Client: Which surface does the minibinder cover? Its target is an allene oxide cyclase barrel-like domain-containing protein from Streptomyces cellostaticus.

The target sequence is: MAGNTASAHAADHHGRHVHINANFAATVVVDPDSLTCGGFDVTAQGTATGSPIGAKGTWQDQETACTLPLPGHYDINGTAIIGARDGDQISLGYHLTAPLTDGTTVYPSGTFWIKGGTGEYAHASGGGTMNAVVNLLDTAHVSATLDGSIS

The starting binder is: DILDILEEAIEKLPEDKAEIVEDVMEEYREAKEKDSEEAKQLLAQIVMLLSAFGSGDPDVVLKLAA

The two are predicted to dock like this:
């Protein structure tokens, strides 16, 4: 009898994979009075695609970034809203760092955590890793990848 | 003065780095003269480049806050 199907399915309550690629344009301004570490306020808008959101998703973010010494690096804290293809949204926070390597390309990396969202994501949780590539000479074309889980 | 602060920081850079920042400075001077909204973004770009080339020295940001 397939009566034990419920027991097997009880063990299947685990998170879904997050694998999202985002491409966005950032607007950066200097704001020495910004909250914690000061220095730069950033807003960004663009596109996102991948699991679980599907194709033709959207990316919006707000962050603050500063430079800290010893060793010199960017310390980046922000929040983002990812719009899925069906219009439901994932809300997340992130904390990234990037070494200052005496060059014009910066490679932020760190973690994100899911704060919730709307619709099917209203009570979502989870998180993972986030990596980005920023050309300081062209902040209109930033790319980022999120890898992790959502439940 | 913002321009004096930035020019002083650029003078401390090696020639190749200074040329990169000076190209953006030219755009910044033009945007600033026109009172263009782009000036704020160009300023941020200059300060980010100076930070990258200065190994994270916060001196420019502190001088701008004063």
């Amino acid at each position: 009898m397939a009566g034990n199907t419920a027991s097997a399915h009880a063990a299947d309550h685990h998170g879904r994979h997050v694998h999202i690629n985002a491409n966005f344009a950032a607007t950066v301004v200097v704001d020495p009075d910004s909250l914690t570490c000061g220095g730069f306020d950033v807003t960004a808008q663009g596109t996102a695609t991948g699991s679980p959101i599907g194709a033709k998703g959207t990316w919006q973010d707000q962050e603050t970034a500063c430079t800290l010494p010893l060793p010199g690096h960017y310390d980046i804290n922000g929040t983002a809203i990812i719009g899925a293809r069906d219009g439901d949204q994932i809300s997340l926070g992130y904390h990234l760092t990037a070494p200052l390597t005496d060059g014009t390309t910066v490679y932020p990396s760190g973690t994100f955590w899911i704060k919730g969202g709307t619709g099917e994501y209203a009570h979502a949780s989870g998180g993972g890793t986030m990596n980005a590539v920023v050309n300081l000479l062209d902040t209109a074309h930033v790319s980022a990848t999120l890898d992790g889980s959502i439940s | 003065d913002i321009l004096d602060i930035l020019e002083e920081a650029i003078e401390k850079l090696p020639e190749d780095k200074a040329e990169i920042v000076e190209d953006v400075m030219e755009e910044y001077r033009e945007a600033k003269e026109k009172d263009s909204e782009e000036a704020k973004q160009l300023l941020a770009q200059i300060v980010m480049l100076l930070s990258a080339f200065g190994s994270g020295d916060p001196d420019v940001v502190l001088k701008l806050a004063a």

Consultant: It covers a largely nonpolar patch including the target's Val28, Val30, Phe40 and Tyr74, bordered by loops carrying Asp102 to Thr104, Leu136 and Leu137. Binder helix 3 supplies most contacts. Every structure and outcome here is computed, and none is measured. Each step is compared with the best design so far.

Client: Take K17R/I20E/S51M. The binder's Lys17 forms a salt bridge with target Asp102, Ile20 grazes Leu137, and Ser51 rests against Thr67.

Consultant: This is predicted to bind worse, so it is dropped. Arg17 keeps the bridge and Met51 adds target Phe40, but binder Met48 loses its backbone hydrogen bond to Tyr74. Glu20 may also suit its nonpolar surroundings poorly.

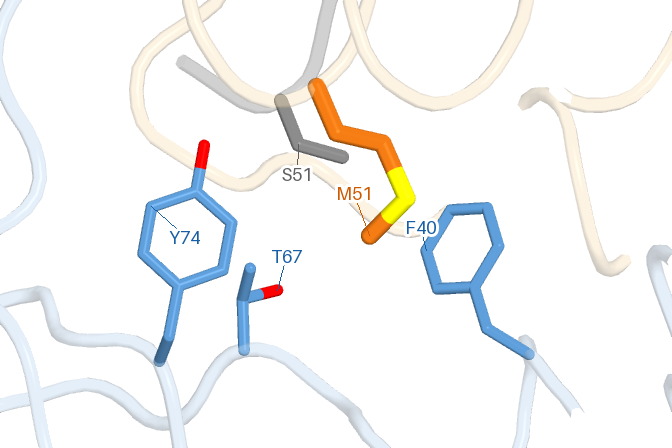
S51M beside target Phe40, Thr67 and Tyr74, with the old side chain gray, the new one orange and target residues blue. In every panel, a dashed line is a polar contact in that particular model; the text goes by what most predictions agree on, which may be fewer bonds.

Client: What about E37P/Q41T/A52S? Binder Glu37 has no steady contact, Gln41 lies against target Thr27, and Ala52 sits loosely near Tyr74 and Gly103.

Consultant: The set is predicted to be advantageous and is carried forward. Ser52 hydrogen-bonds to the target's Gly103 backbone, while Thr41 makes only faint contact and Pro37 none. A small hydroxyl securing the loop is a plausible cause, though it is not isolated.

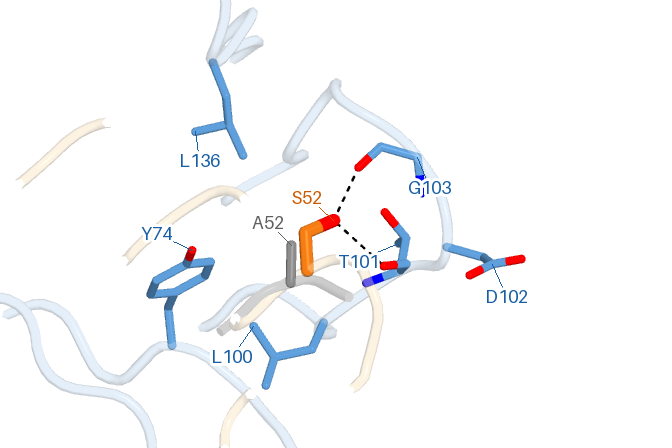
A52S near target Tyr74, Thr101 and Gly103.

Client: And Q45M/M48F? Binder Gln45 hydrogen-bonds to the target's Leu136 backbone; Met48 nestles among Val28, Phe40 and Leu136.

Consultant: The pair is predicted to be severely damaging, leaving the binder without a reliable placement. Methionine cannot replace the amide's hydrogen bond, and a rigid ring may not fit where flexible Met48 does.

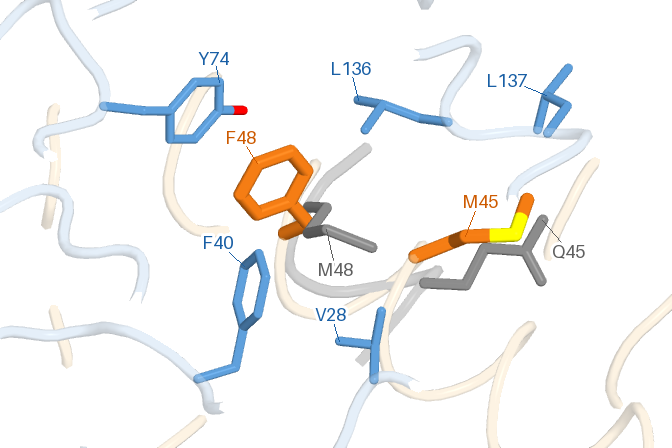
M48F and Q45M with target Val28, Phe40 and Leu136.

Client: Suppose Q45V/L49M. Binder Gln45 has that same bond, and Leu49 touches target Thr104, Leu136 and Leu137.

Consultant: It is expected to reduce affinity sharply. Val45 only brushes Leu136 and Met49 loses Thr104. The binder's bridge to Asp102 and bond to Gly103 also vanish, suggesting that its hold on that loop loosens.

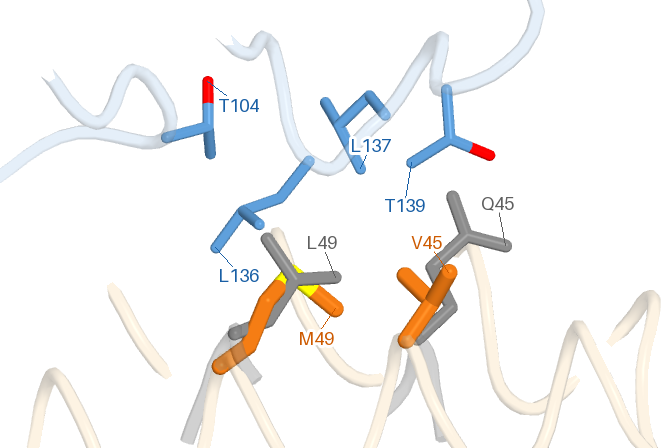
L49M and Q45V by target Thr104, Leu136 and Leu137.

Client: How does I20H/T41Y/S52Q fare? Binder Ile20 now meets target Thr104 and Leu137, Thr41 skims Thr27 to Val29, and Ser52 bonds to Gly103.

Consultant: It is predicted to bind much worse. Yet Tyr41 lies against target Thr27 and Val29, and Gln52 adds a hydrogen bond to Thr101. His20 loses Leu137, but the contacts hardly explain so large a decline.

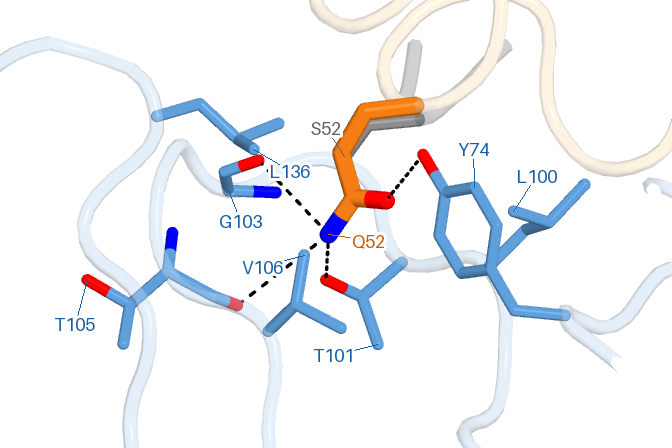
S52Q among target Thr101, Gly103 and Leu136.

Client: Consider K17D/K40N/S52R. Binder Lys17 pairs with target Asp102, Lys40 grazes Val28 and Val29, and Ser52 holds Gly103.

Consultant: These are predicted to destabilize the complex greatly, and its arrangement becomes uncertain. Asp17 would face a like charge, while arginine may be too long for the space by the loop.

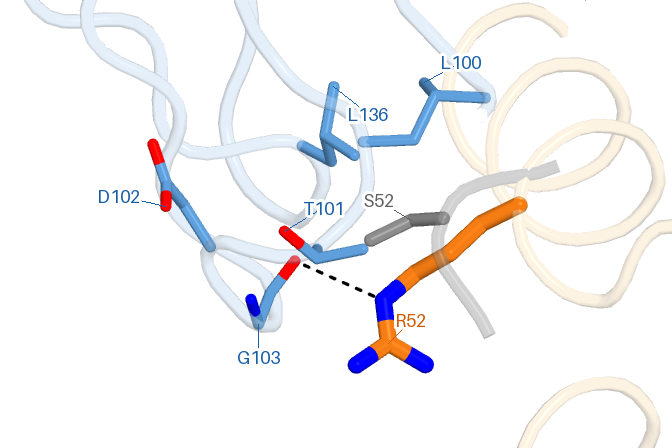
S52R beside target Thr101, Asp102 and Gly103.

Client: What of K40I/L49E/A65R? Binder Lys40 lightly touches target Val29, Leu49 covers Leu136 and Leu137, and Ala65 meets Pro32.

Consultant: The combination is predicted to be very harmful, with no dependable docking. Putting a carboxylate against the target's leucines is a likely cost, although either other substitution could contribute.

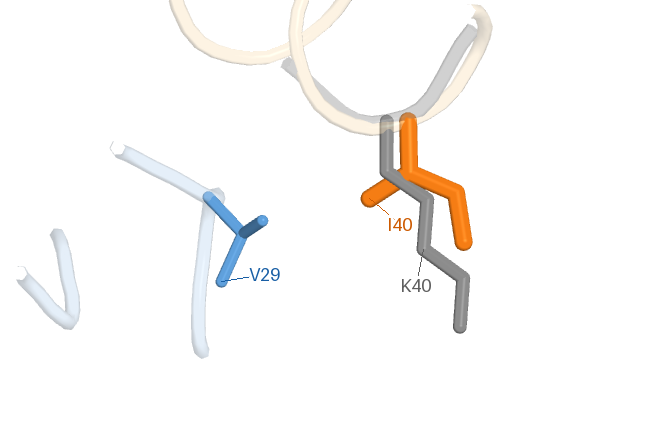
K40I near target Val29, with the variant laid onto the earlier design's pose.

Client: Take K17H/M48P/A65V, replacing the binder's partners for target Asp102, Phe40 and Pro32, respectively.

Consultant: Much weaker binding is predicted, and the binding mode is unresolved. Proline probably disrupts helix 3 while removing methionine's reach, and mostly neutral histidine is a poor salt-bridge partner.

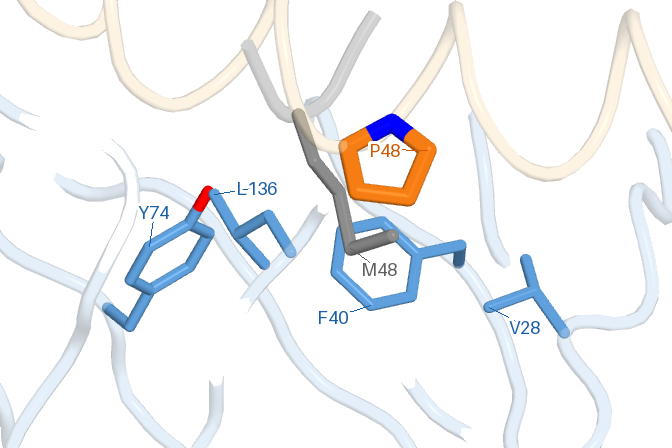
M48P facing target Val28, Phe40, Tyr74 and Leu136.

Client: And S52N/A65N? Binder Ser52 bonds to the target's Gly103 backbone, and Ala65 touches Pro32.

Consultant: They are predicted to be tolerated, without a gain, so neither is kept. Asn52 retains that bond and adds bonds to target Tyr74 and Thr101, while Asn65 gives up Pro32 for faint contacts around Gly38. Gains and losses may cancel.

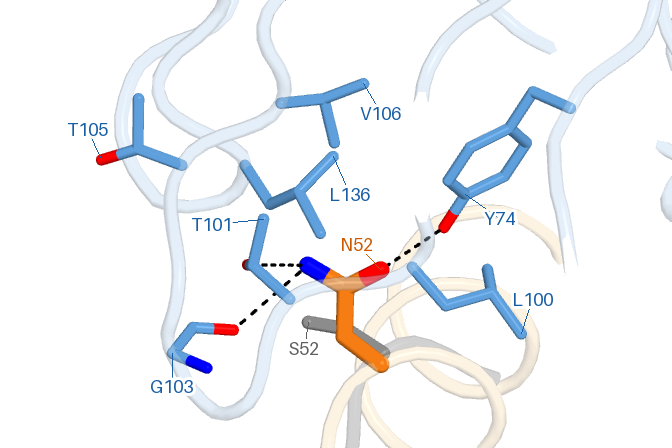
S52N with target Tyr74, Thr101 and Gly103.

Client: What happens with K17Y/M48V? Binder Lys17 bridges to target Asp102, and Met48 reaches Val28, Phe40 and Leu136.

Consultant: This is predicted to be highly damaging; no trustworthy complex emerges. Tyrosine lacks the charge, and short, branched valine probably leaves methionine's space underfilled.

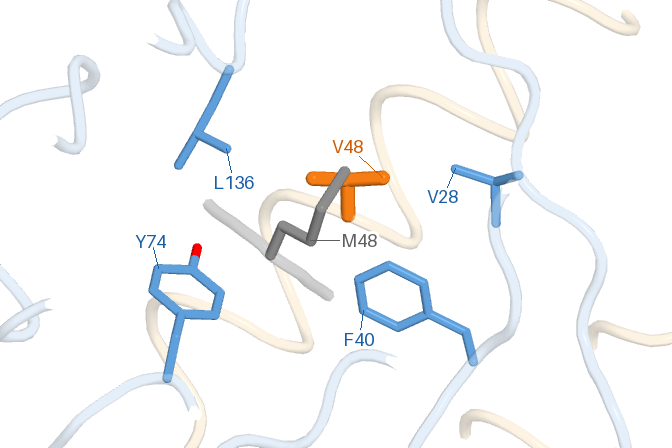
M48V opposite target Val28, Phe40 and Leu136.

Client: How about K40Q/S51L/L62F? Binder Lys40 grazes target Val28 and Val29, Ser51 brushes Thr67, Tyr74 and Leu100, and Leu62 has no steady partner.

Consultant: The set is expected to enhance affinity and becomes the best design so far. Gln40 settles against target Val29, Leu51 against Phe40, and Phe62 against Leu35 and Leu68. Binder Val61 also gains Gly38. Covering more nonpolar surface probably helps, though the credit cannot be divided.

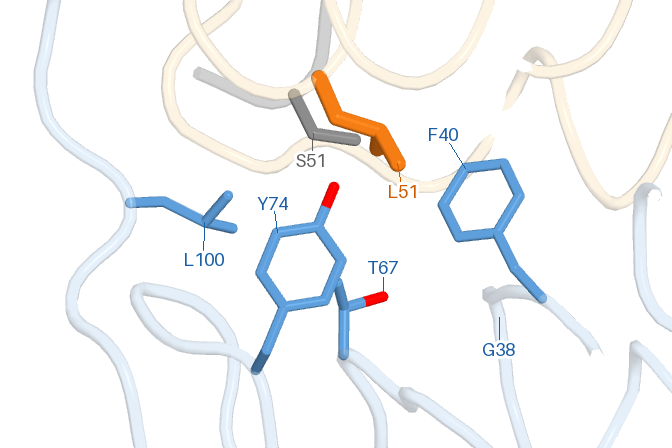
S51L near target Phe40, Thr67 and Leu100.

Client: From there, L51I/V61I/A65F? Binder Leu51 touches target Phe40, Val61 meets Gly38, and Ala65 now only skims Pro32.

Consultant: These are predicted to be harmless but no improvement, and are not kept. Ile51 adds target Leu100 and Phe65 covers Val30 and Pro32, but Ile61 has no steady contact and binder Gln40 loses Val29. Contacts seem to be traded with little net benefit.

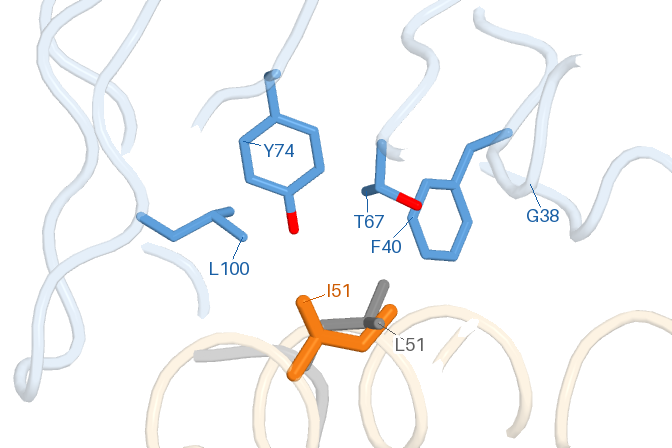
L51I near target Phe40, Tyr74 and Leu100.

Client: Consider A44E/F62I. Binder Ala44 sits against target Val28, Val29 and Phe40; Phe62 spans Leu35 and Leu68.

Consultant: A large loss of affinity is predicted, with no clear position for the binder. Glutamate probably forces bulk and charge into a tight nonpolar spot, and isoleucine has less reach than the ring.

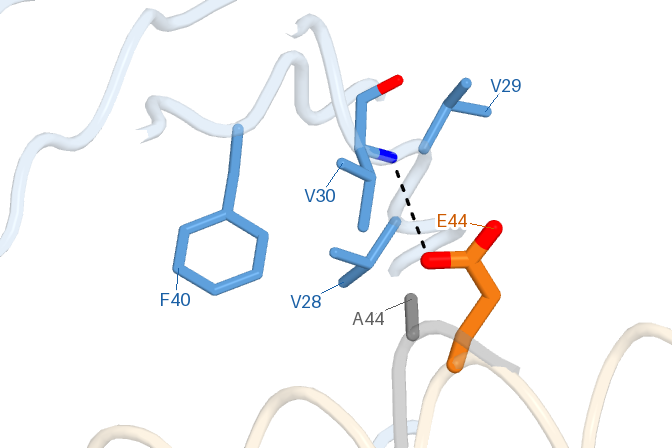
A44E against target Val28, Val29 and Phe40.

Client: And L49H/S52T/V61A? Binder Leu49 contacts target Thr104, Leu136 and Leu137, Ser52 now lightly touches the Gly103 loop, and Val61 meets Gly38.

Consultant: The set is predicted to be very harmful, and the modelled placement is unreliable. Histidine may match the target's leucines poorly, threonine's branch may crowd the loop, and alanine offers less surface.

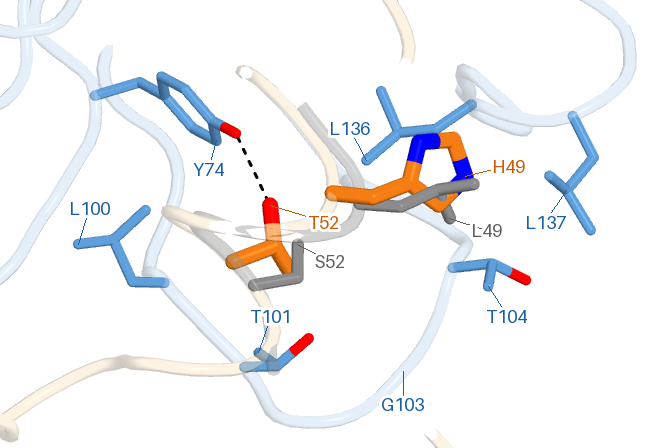
S52T and L49H near target Gly103, Leu136 and Leu137.

Client: What about I20Y/F53N/F62E? Binder Ile20 grazes target Leu137, Phe53 lies along Asp102 to Thr104, and Phe62 covers Leu35 and Leu68.

Consultant: It is predicted to bind far worse. Tyr20 reaches target Thr104, but Asn53 keeps only Gly103, now with a backbone hydrogen bond, and Glu62 loses both leucines. That bond probably cannot repay the lost aromatic coverage.

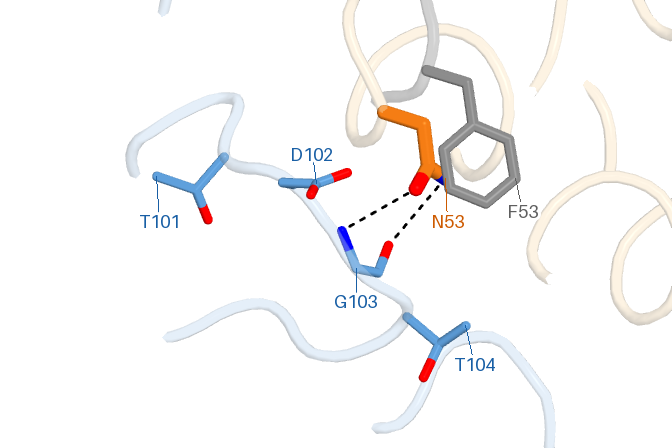
F53N along target Asp102, Gly103 and Thr104.

Client: Suppose K17R/L49G/A65R. Binder Lys17 pairs with target Asp102, Leu49 lies on Leu136 and Leu137, and Ala65 brushes Pro32.

Consultant: These are predicted to destabilize the complex severely, leaving its geometry in doubt. Arg17 keeps the bridge in the first step, so suspicion falls more on Gly49, which removes a side chain and may weaken the helix, and on Arg65, a charge near nonpolar surface.

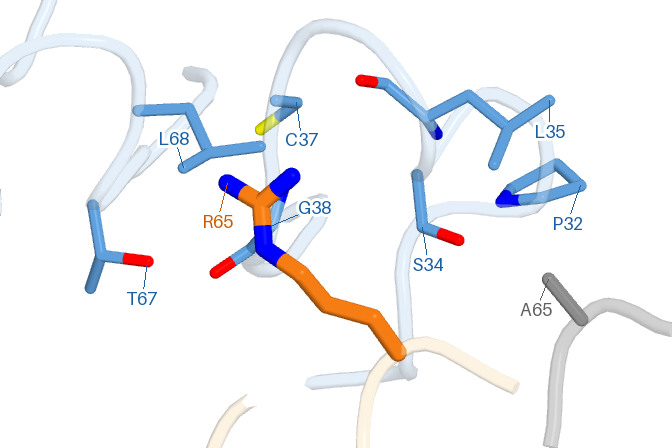
A65R near target Pro32, Ser34 and Leu35, with the variant laid onto the earlier design's pose.

Client: What does V61I/A65F do alone? Binder Val61 meets target Gly38, and Ala65 skims Pro32.

Consultant: The pair is predicted to be helpful and is carried forward. Ile61 touches target Ser34 and Gly38, while Phe65 covers Val30, Ser34 and Leu35, probably seating helix 4 more fully. The same pair brings no gain alongside L51I, which favors leucine at binder position 51 in this setting.

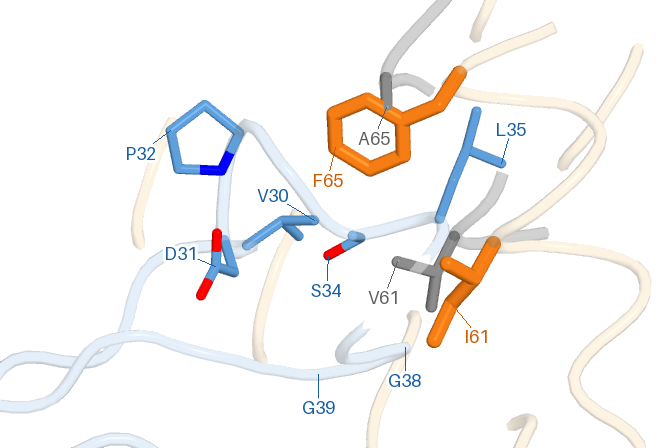
A65F and V61I by target Val30, Ser34, Leu35 and Gly38.

Client: Take E11A/R29K/K63S. None of these binder residues steadily touches the target.

Consultant: The set is predicted to bind worse. The replacements make no steady contact either. Elsewhere, binder Leu43 loses target Val30 and Pro58 loses Leu68, while other contacts appear. The effect is presumably indirect, and the contacts do not settle its cause.

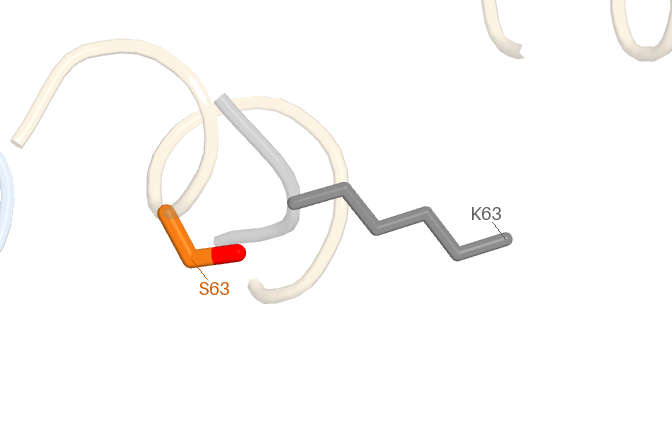
K63S, with no target residue close enough to be drawn.

Client: And Q45E/V47A/F65Y? Binder Gln45 bonds to the target's Leu136 backbone, Val47 touches Phe40, and Phe65 covers Val30, Ser34 and Leu35.

Consultant: This is expected to reduce affinity greatly. Glu45 bonds to target Thr139 instead, Ala47 keeps Phe40, and Tyr65 bonds to the Val30 backbone but leaves Ser34 and Leu35. Helix 4 also loses Leu68. Glutamate cannot donate a hydrogen bond as glutamine does, and the tyrosine hydroxyl may redirect the ring.

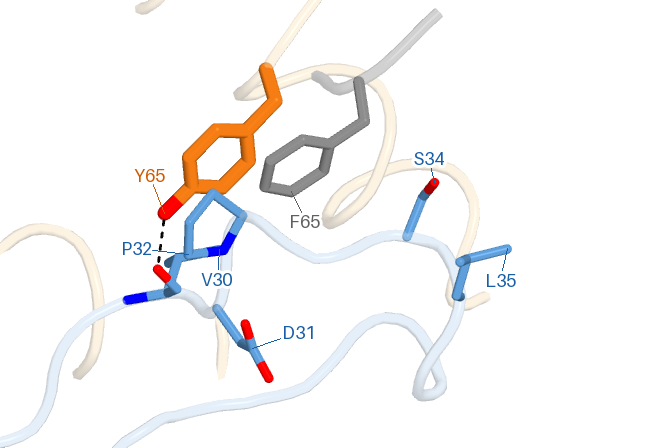
F65Y near target Val30, Pro32, Ser34 and Leu35.

Client: Which design is best overall?

Consultant: The one combining E37P/K40Q/Q41T/S51L/A52S/V61I/L62F/A65F. It is predicted to bind far better than the start, with a confidently modelled interface.

Its sequence is: DILDILEEAIEKLPEDKAEIVEDVMEEYREAKEKDSPEAQTLLAQIVMLLLSFGSGDPDVIFKLFA

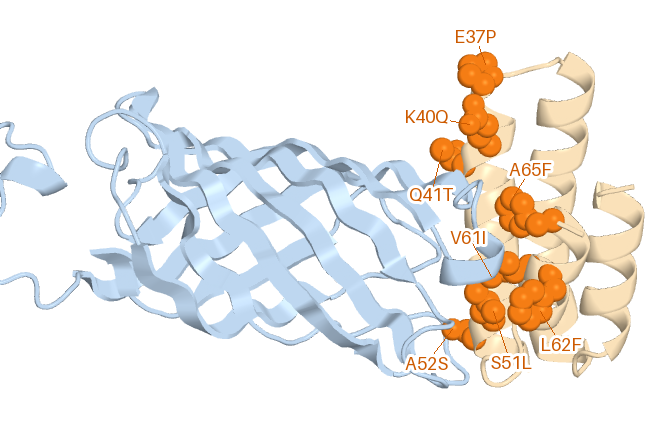
The final complex, with the target pale blue, the binder pale orange and side chains that differ from the start as orange spheres.

Client: So what does this target want from a binder?

Consultant: The predictions favor a nonpolar face on helix 3: small Ala44, flexible Met48, Val47 and Leu51 around the target's Phe40, and Leu49 against its Leu136 and Leu137. On helix 4, they favor Ile61, Phe62 and Phe65 over the target's Val30, Ser34, Leu35 and Leu68.

At the edge, they favor binder Gln45 bonding to the Leu136 backbone, a positive residue at 17 for Asp102, a compact polar residue such as serine at 52, and Phe53 along the Gly103 loop.

They disfavor charges against the nonpolar patch, proline or glycine within helix 3's contact stretch, long side chains at 52, and trading aromatic coverage for extra hydrogen bonds. Because the substitutions come in groups, these preferences for individual positions remain inferences.